# Mutating a minibinder against Sulfitobacter plastocyanin

The target is plastocyanin from Sulfitobacter.

Target sequence: MLSKFFLRAATTAAALTCIAGSASAETYRIIMLDYTFFPEISFVQPGDVVIFDNASGQSRDIKADDESWEVRDIGAGTEKSLTIVEGMPNKFISVVPSAGDPAADENGNIQVVGTLNFSVQN

Starting minibinder: DPDYIYRIMEGNQVPRNEVRIYKDSADFSNALGEDRYTFSKVSDNRYRAYDRFGSPIDLELAEKDGKVYLIVSNSSGKSVELLLKRIN

Folding the sequences together gives this model.
């Protein structure tokens, strides 16, 4: 695998076709529910594209656990994508304001956690 | 042994996630069976689980134009329709 954090091949290769030696980039969907990512763990490789499909009733932001990347302003009923690059951390979160919810933390928030797992190969 | 195994497919790409249908339940997991999320059957084609905060997650199997879909929904959001392919 070429270990570049740029995902030029995955985005343009779908338009250009026939890049030999590269595993086909995969597109994966993560559904953003009220308080869960579905699936919670996504098995991905660099070059893949993840679609965050916001099926919750609120606009959502997603960020890496170490804040190295983010996807902002995913409106309710909309989707945005993230291209997976080498070096991304395993965990991402969405901080959901839910003041008044008994499950909310001391700041009135619920943290929804998802995982990128890079160990599966096919 | 599940009665049906469905692979979740979408657009031009195929997710590696699967839904396994049993007599009284359904499991959602990847193809390796990891991170299994089990849903209890609530009616003929509908299954429900609850997240760690007690909010429902609903799965519905629907047939449309000869294809089978998984409809995923929750209490406050929209439904998401995922194309399925039976693999068993």

All structures and outcomes here are computed predictions, not laboratory measurements.

## 1. F28A

Binder Phe28, on strand 3, rests against target Phe38 and Pro39. Trimming it to alanine is predicted to be neutral, so the starting design remains the running best. Ala28 still reaches target Phe38, though the binder shifts and sheds some contacts. The ring appears dispensable.

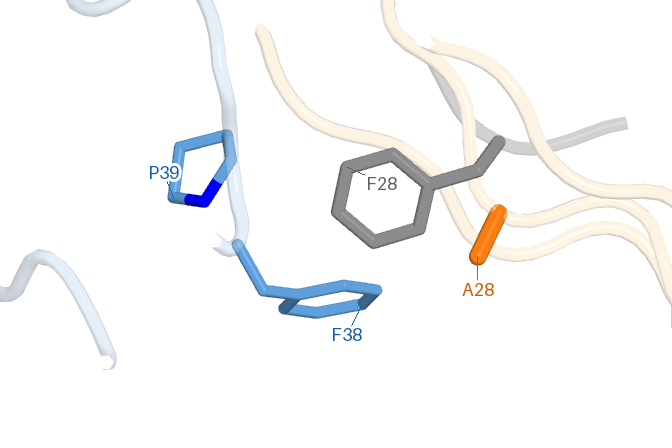
F28A beside target Phe38 and Pro39, with the old side chain gray, the new one orange and target residues blue. These views use one predicted model apiece and draw its polar contacts as dashes; the discussion ignores those that don't recur across predictions.

## 2. F28K+I57Q

Binder Phe28, next to target Phe38 and Pro39, becomes lysine, while Ile57 on strand 6, touching target Leu33, becomes glutamine. The pair is predicted to weaken binding and is dropped. The binder docks differently, with Lys28 against target Leu33 and Phe38, and Gln57 against target Ile31. Polar groups probably suit this hydrophobic surface poorly, but neither mutation can be blamed alone.

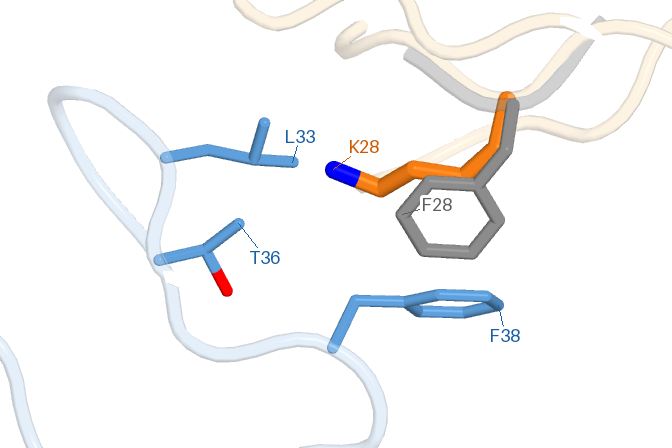
F28K near target Leu33, Thr36 and Phe38, with the old binder laid onto the new pose.

## 3. F28W

Tryptophan puts a larger ring where binder Phe28 meets target Phe38 and Pro39. This is predicted to be strongly deleterious, and no reliable complex emerges. Since alanine is tolerated here, the likely problem is excess bulk. Phe28 stays.

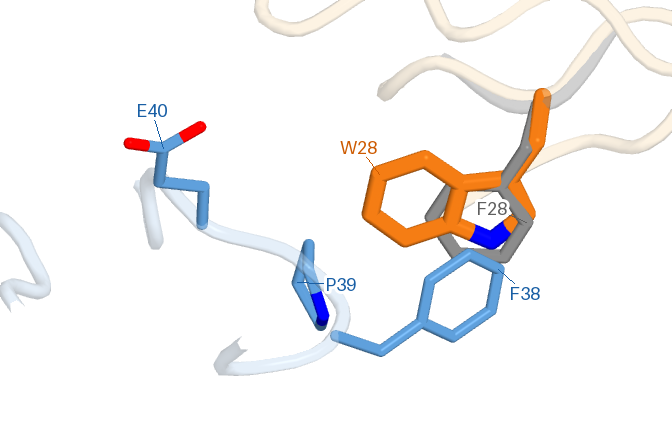
F28W laid onto the earlier pose, near target Phe38, Pro39 and Glu40.

## 4. N74D

Binder Asn74, on strand 7, lies against target Leu33 and Asp34. With aspartate there, the modelled interaction gets weaker. Asp74 hydrogen-bonds to the backbone of target Asp34 but brings two negative charges together. The pose shifts, and binder Ser76 loses its hydrogen bond to that same aspartate. Repulsion plausibly contributes, and the mutation is discarded.

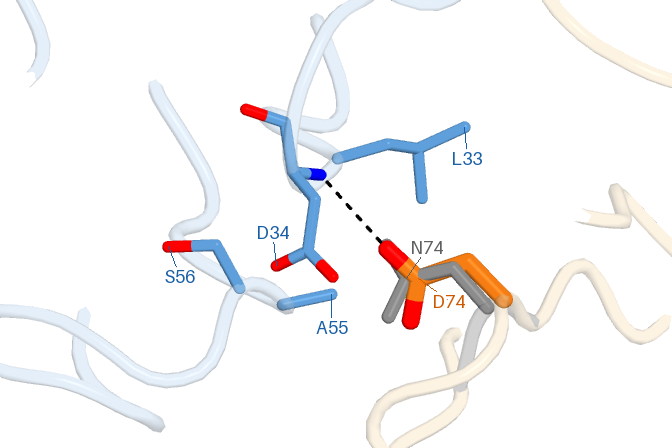
N74D with target Leu33, Asp34, Ala55 and Ser56.

## 5. V72T

Binder Val72, on strand 7, contacts target Ile31 and Phe38. Threonine keeps its shape but exchanges a methyl for a hydroxyl. The change is predicted to be very harmful, leaving the binder without a dependable placement. Burying a hydroxyl between hydrophobic side chains is probably costly, so valine remains.

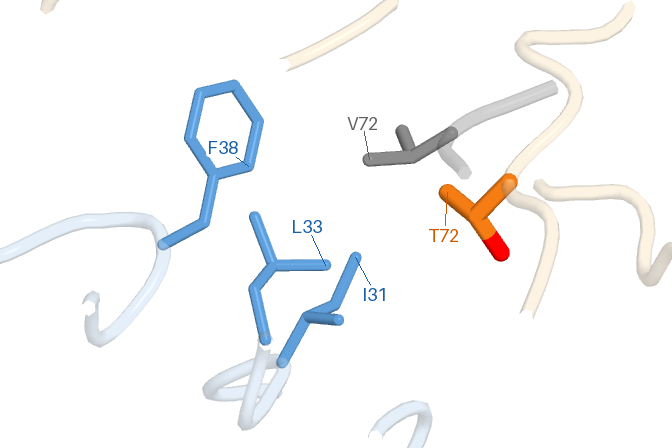
V72T laid onto the earlier pose, near target Ile31, Leu33 and Phe38.

## 6. D51Y+L82S

Binder Asp51 on strand 5 touches target Tyr35, and Leu82 on strand 8 touches target Ile31. Replacing both is predicted to weaken binding greatly, and neither mutation is kept. The complex is too uncertain to read contacts from. Tyrosine may crowd the interface, or serine may remove hydrophobic support; this variant cannot separate the two.

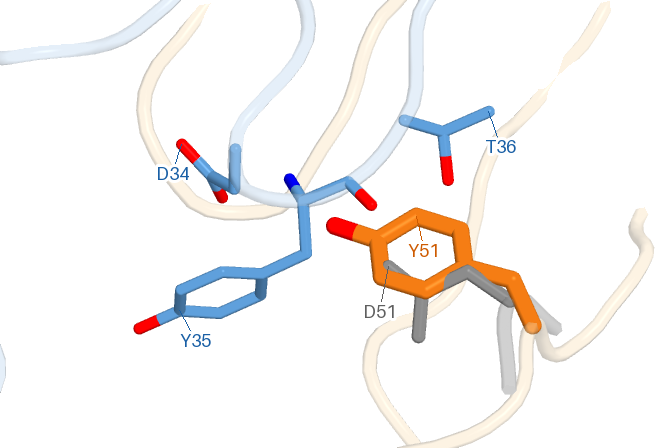
D51Y laid onto the earlier pose, near target Asp34, Tyr35 and Thr36.

## 7. V72H

Histidine takes the place of binder Val72 against target Ile31 and Phe38. It is predicted to be damaging and is set aside. The binder adopts another pose, in which His72 meets target Phe38 and Pro39 and leaves Ile31. Together with the threonine result, this suggests a preference for a compact, nonpolar side chain.

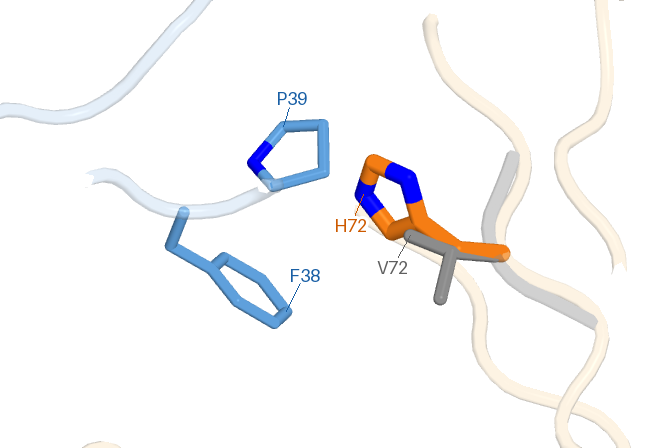
V72H near target Phe38 and Pro39, with the old binder laid onto the new pose.

## 8. R52Q

Arg52, in a binder loop, hydrogen-bonds to the backbone of target Gln111. Glutamine is predicted to be harmless, and the running best is unchanged. Gln52 makes no lasting contact with the target, so the original hydrogen bond probably contributes little.

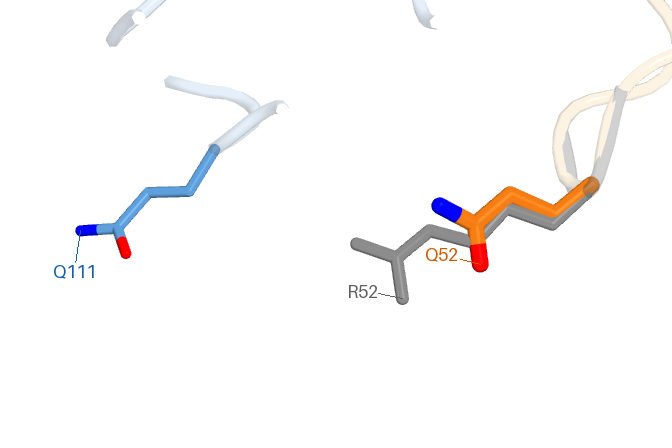
R52Q beside target Gln111.

## 9. S76N+V80F

Binder loop residue Ser76 hydrogen-bonds to target Asp34, while Val80 on strand 8 sits against target Ile31 and Asp53. When both are enlarged, the modelled interaction gets much weaker, and no trustworthy pose remains. The ring may not fit, or asparagine may disturb the hydrogen bond, but their effects are not isolated. Both are dropped.

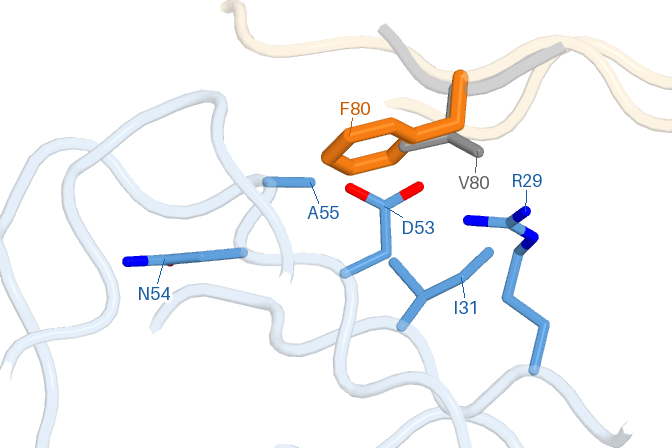
V80F laid onto the earlier pose, near target Arg29, Ile31 and Asp53.

## 10. D35V

Asp35, in a binder loop, touches target Ile41. Valine is predicted to be severely damaging and is rejected. The binder cannot be placed with confidence, so contacts offer no explanation. One possibility is that a side chain branched so near the backbone distorts this loop.

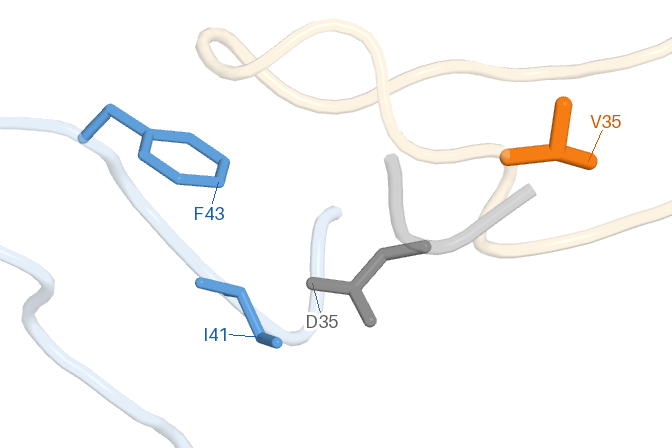
D35V laid onto the earlier pose, near target Ile41 and Phe43.

## 11. R16K+K78R

Binder loop residue Arg16 has no persistent target contact. Lys78, on strand 8, forms a salt bridge with target Asp53, shares a backbone hydrogen bond with Ala55, and touches Ala55 and Gly77. The pair is predicted to be beneficial and becomes the running best. Lys16 likewise finds no steady partner, while Arg78 gives up both polar links and lies along target Ala55, Ala76 and Gly77. Its broad guanidinium group may suit that surface, though the credit cannot be divided.

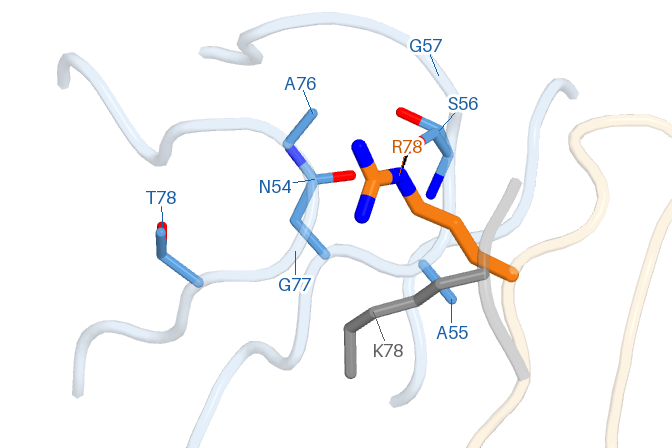
K78R with the target residues around Ala55, Ala76 and Gly77.

## 12. S73I+N74R

On binder strand 7, Ser73 grazes target Leu33, while Asn74 now touches Leu33 and hydrogen-bonds to the backbone of target Ala55. This variant is predicted to be deleterious and is not retained. Ile73 remains marginal, and Arg74 forms a salt bridge with target Asp53. The binder shifts, losing contacts with target Pro39, Ile41 and Phe43. That displacement may outweigh the new charge pair, with either mutation potentially responsible.

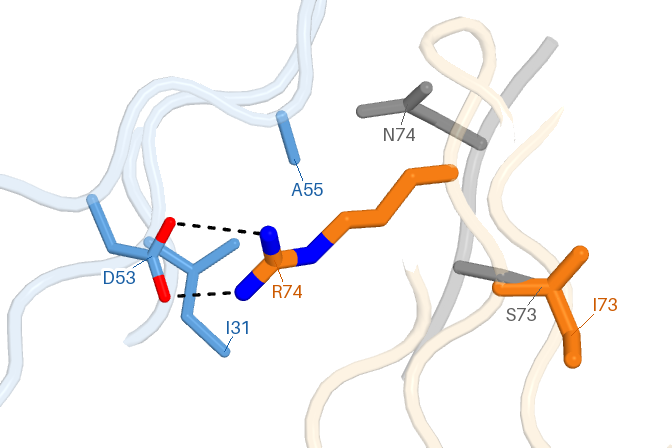
S73I+N74R near target Ile31, Asp53 and Ala55, with the old binder laid onto the new pose.

## 13. D35F

In the running best, binder Asp35 touches target Ile41 and sits near the like charge of target Glu40. Phenylalanine is predicted to be tolerated, without a gain, and is not carried forward. It spreads across target Pro39, Ile41 and Phe43, but binder Glu10 loses its salt bridge with target Arg29; these changes may cancel. Hydrophobicity alone thus seems unlikely to explain the valine result, although that variant had a different parent.

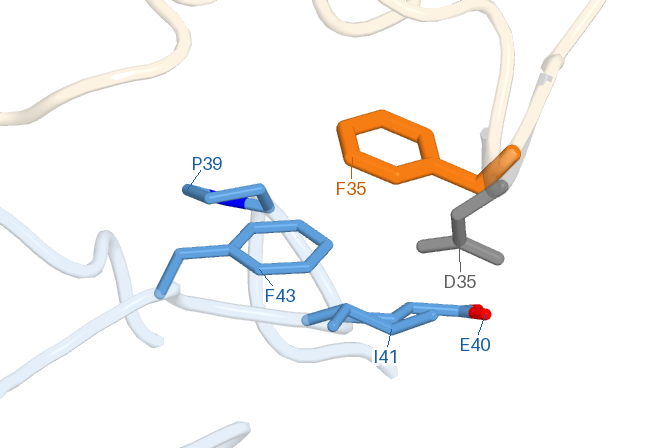
D35F with target Pro39, Glu40, Ile41 and Phe43.

## 14. Q13A

Gln13, in a binder loop, leans on target Tyr28. Shortening it to alanine is predicted to be neutral, so glutamine stays. Ala13 keeps the contact, and binder Asn17 gains a hydrogen bond to the same tyrosine. The long side chain seems unnecessary in this design.

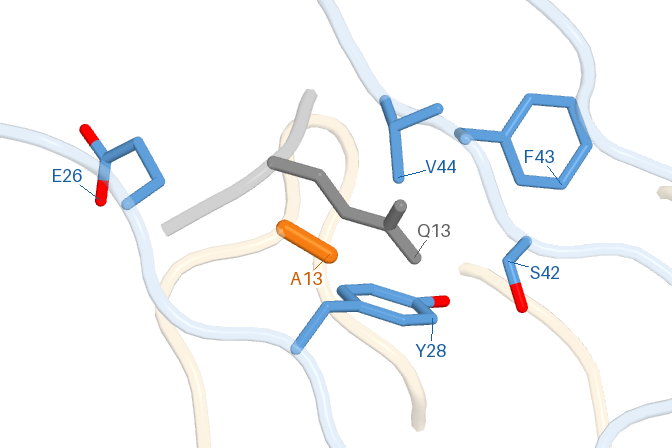
Q13A near target Glu26, Tyr28 and Phe43.

## 15. P15T

Pro15, in the same binder loop, only brushes target Phe43. Threonine is predicted to strengthen binding greatly and joins R16K+K78R in the running best. Thr15 settles against target Tyr28. Binder Glu10 now reaches target Thr27, and binder Gln13 leaves Tyr28 to touch target Glu26 and hydrogen-bond to the Thr27 backbone. Releasing proline's backbone constraint probably lets the loop fit more closely along this target strand.

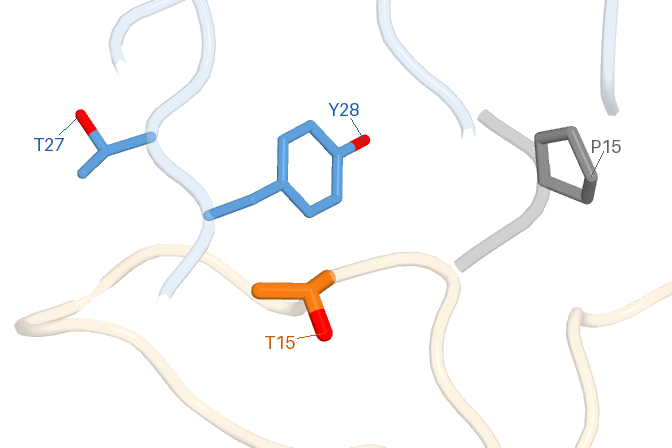
P15T near target Thr27 and Tyr28, with the old binder laid onto the new pose.

## 16. E34L+I57V

Binder loop residue Glu34 makes glancing contact with target Phe43, and binder Ile57 rests on target Leu33 and Thr36. Together the mutations are predicted to be harmful, and both are dropped. In a shifted pose, Leu34 meets target Leu33, Thr36 and Phe38, while Val57 keeps only Leu33. Backbone hydrogen bonds form to target Glu40 and Ile41, but links to target Thr27 and Arg29 disappear. The trade seems unfavorable, though neither mutation is tested alone.

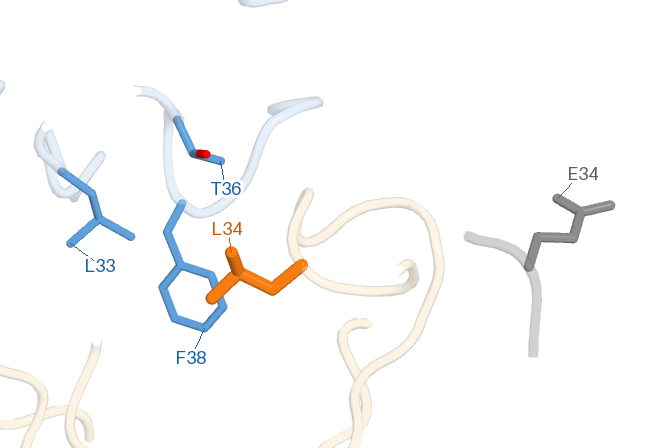
E34L near target Leu33, Thr36 and Phe38, with the old binder laid onto the new pose.

## 17. N74M

Methionine replaces binder Asn74 beside target Leu33 and Asp34. The modelled interaction gets far weaker, so asparagine stays. Met74 keeps both neighbors and adds target Ala55, and these local contacts do not explain the loss. Farther away, binder Gln13 and Lys16 lose contacts with target Glu26, including a salt bridge. With every variant at this position faring worse, a small neutral amide may help set the binder's alignment.

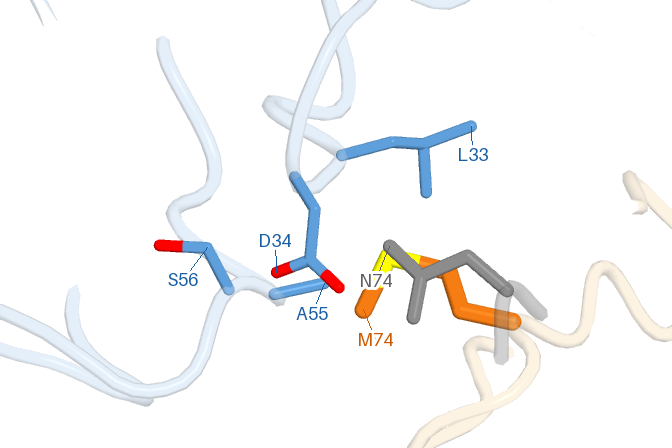
N74M with target Leu33, Asp34, Ala55 and Ser56.

## 18. F53D

Phe53, in a binder loop, nestles among target Tyr35, Ala103 and Ile110. Aspartate is predicted to be highly deleterious and is discarded. Of those partners it keeps only Tyr35, and it approaches the negative charge of target Asp101. Lost hydrophobic packing and repulsion probably both matter. Binder Gln13 also lets go of target Glu26 and Thr27.

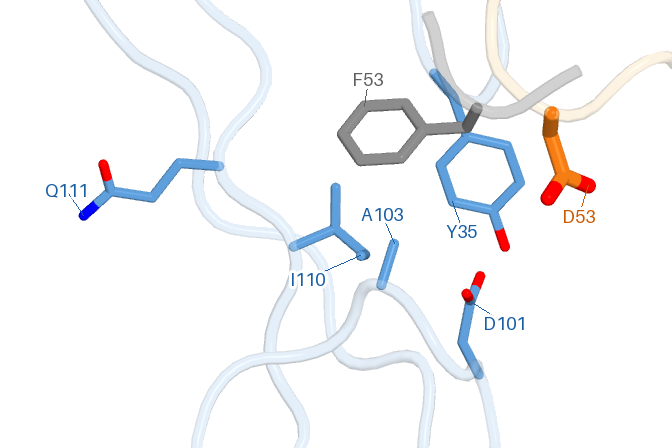
F53D among target Tyr35, Asp101, Ala103 and Ile110.

## 19. N30P

Asn30, in the binder loop after strand 3, touches target Phe43. Proline is predicted to be advantageous and enters the running best. Pro30 contacts both target Ile41 and Phe43, while binder Asp35 leaves Ile41. Binder Ala31 and Lys16 also close in on Phe43, the lysine hydrogen-bonding to its backbone. The nonpolar ring likely suits this patch and may steady the loop.

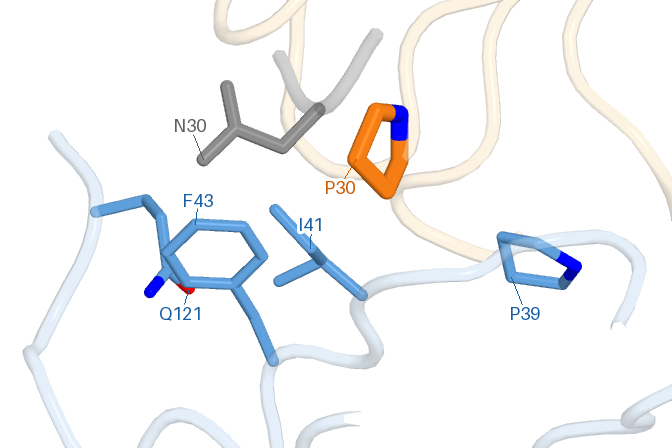
N30P with target Pro39, Ile41, Phe43 and Gln121.

## The overall best design

The best design carries P15T+R16K+N30P+K78R. It is predicted to bind much more strongly than the starting minibinder, and its interface is modelled with confidence.

Final sequence: DPDYIYRIMEGNQVTKNEVRIYKDSADFSPALGEDRYTFSKVSDNRYRAYDRFGSPIDLELAEKDGKVYLIVSNSSGRSVELLLKRIN

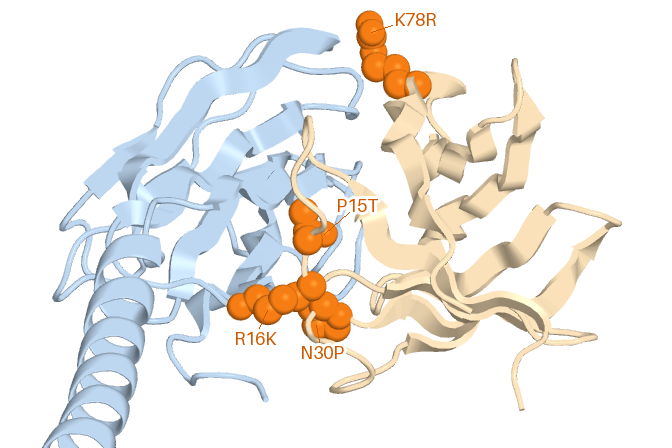
The final complex, with the target pale blue, the binder pale orange and side chains that differ from the start as orange spheres.

## What this target wants from a binder

The predictions favor nonpolar coverage of target Ile31, Leu33 and Phe38, supplied by binder strand residues including Ile57, Leu59, Val72 and Val80. The clearest evidence is at position 72, where valine outperforms both polar replacements. Binder Phe53 provides another hydrophobic anchor against target Tyr35, Ala103 and Ile110.

Beside target Asp34, small neutral polar residues are favored, with asparagine at binder position 74 and hydrogen bonds from Ser75 and Ser76. The gains traceable to single mutations come from binder loops: threonine at 15 against target Tyr28, and proline at 30 against target Ile41 and Phe43. Binder Lys16 and Arg78 are predicted to be helpful as a pair, ending up near target Phe43 and Ser56 respectively.

The predictions argue against acidic side chains near target Asp34 or Asp101, long side chains at binder position 74, tryptophan at 28 and valine at 35. They favor additions that preserve the wider fit, since new local contacts often bring no benefit when others are lost elsewhere.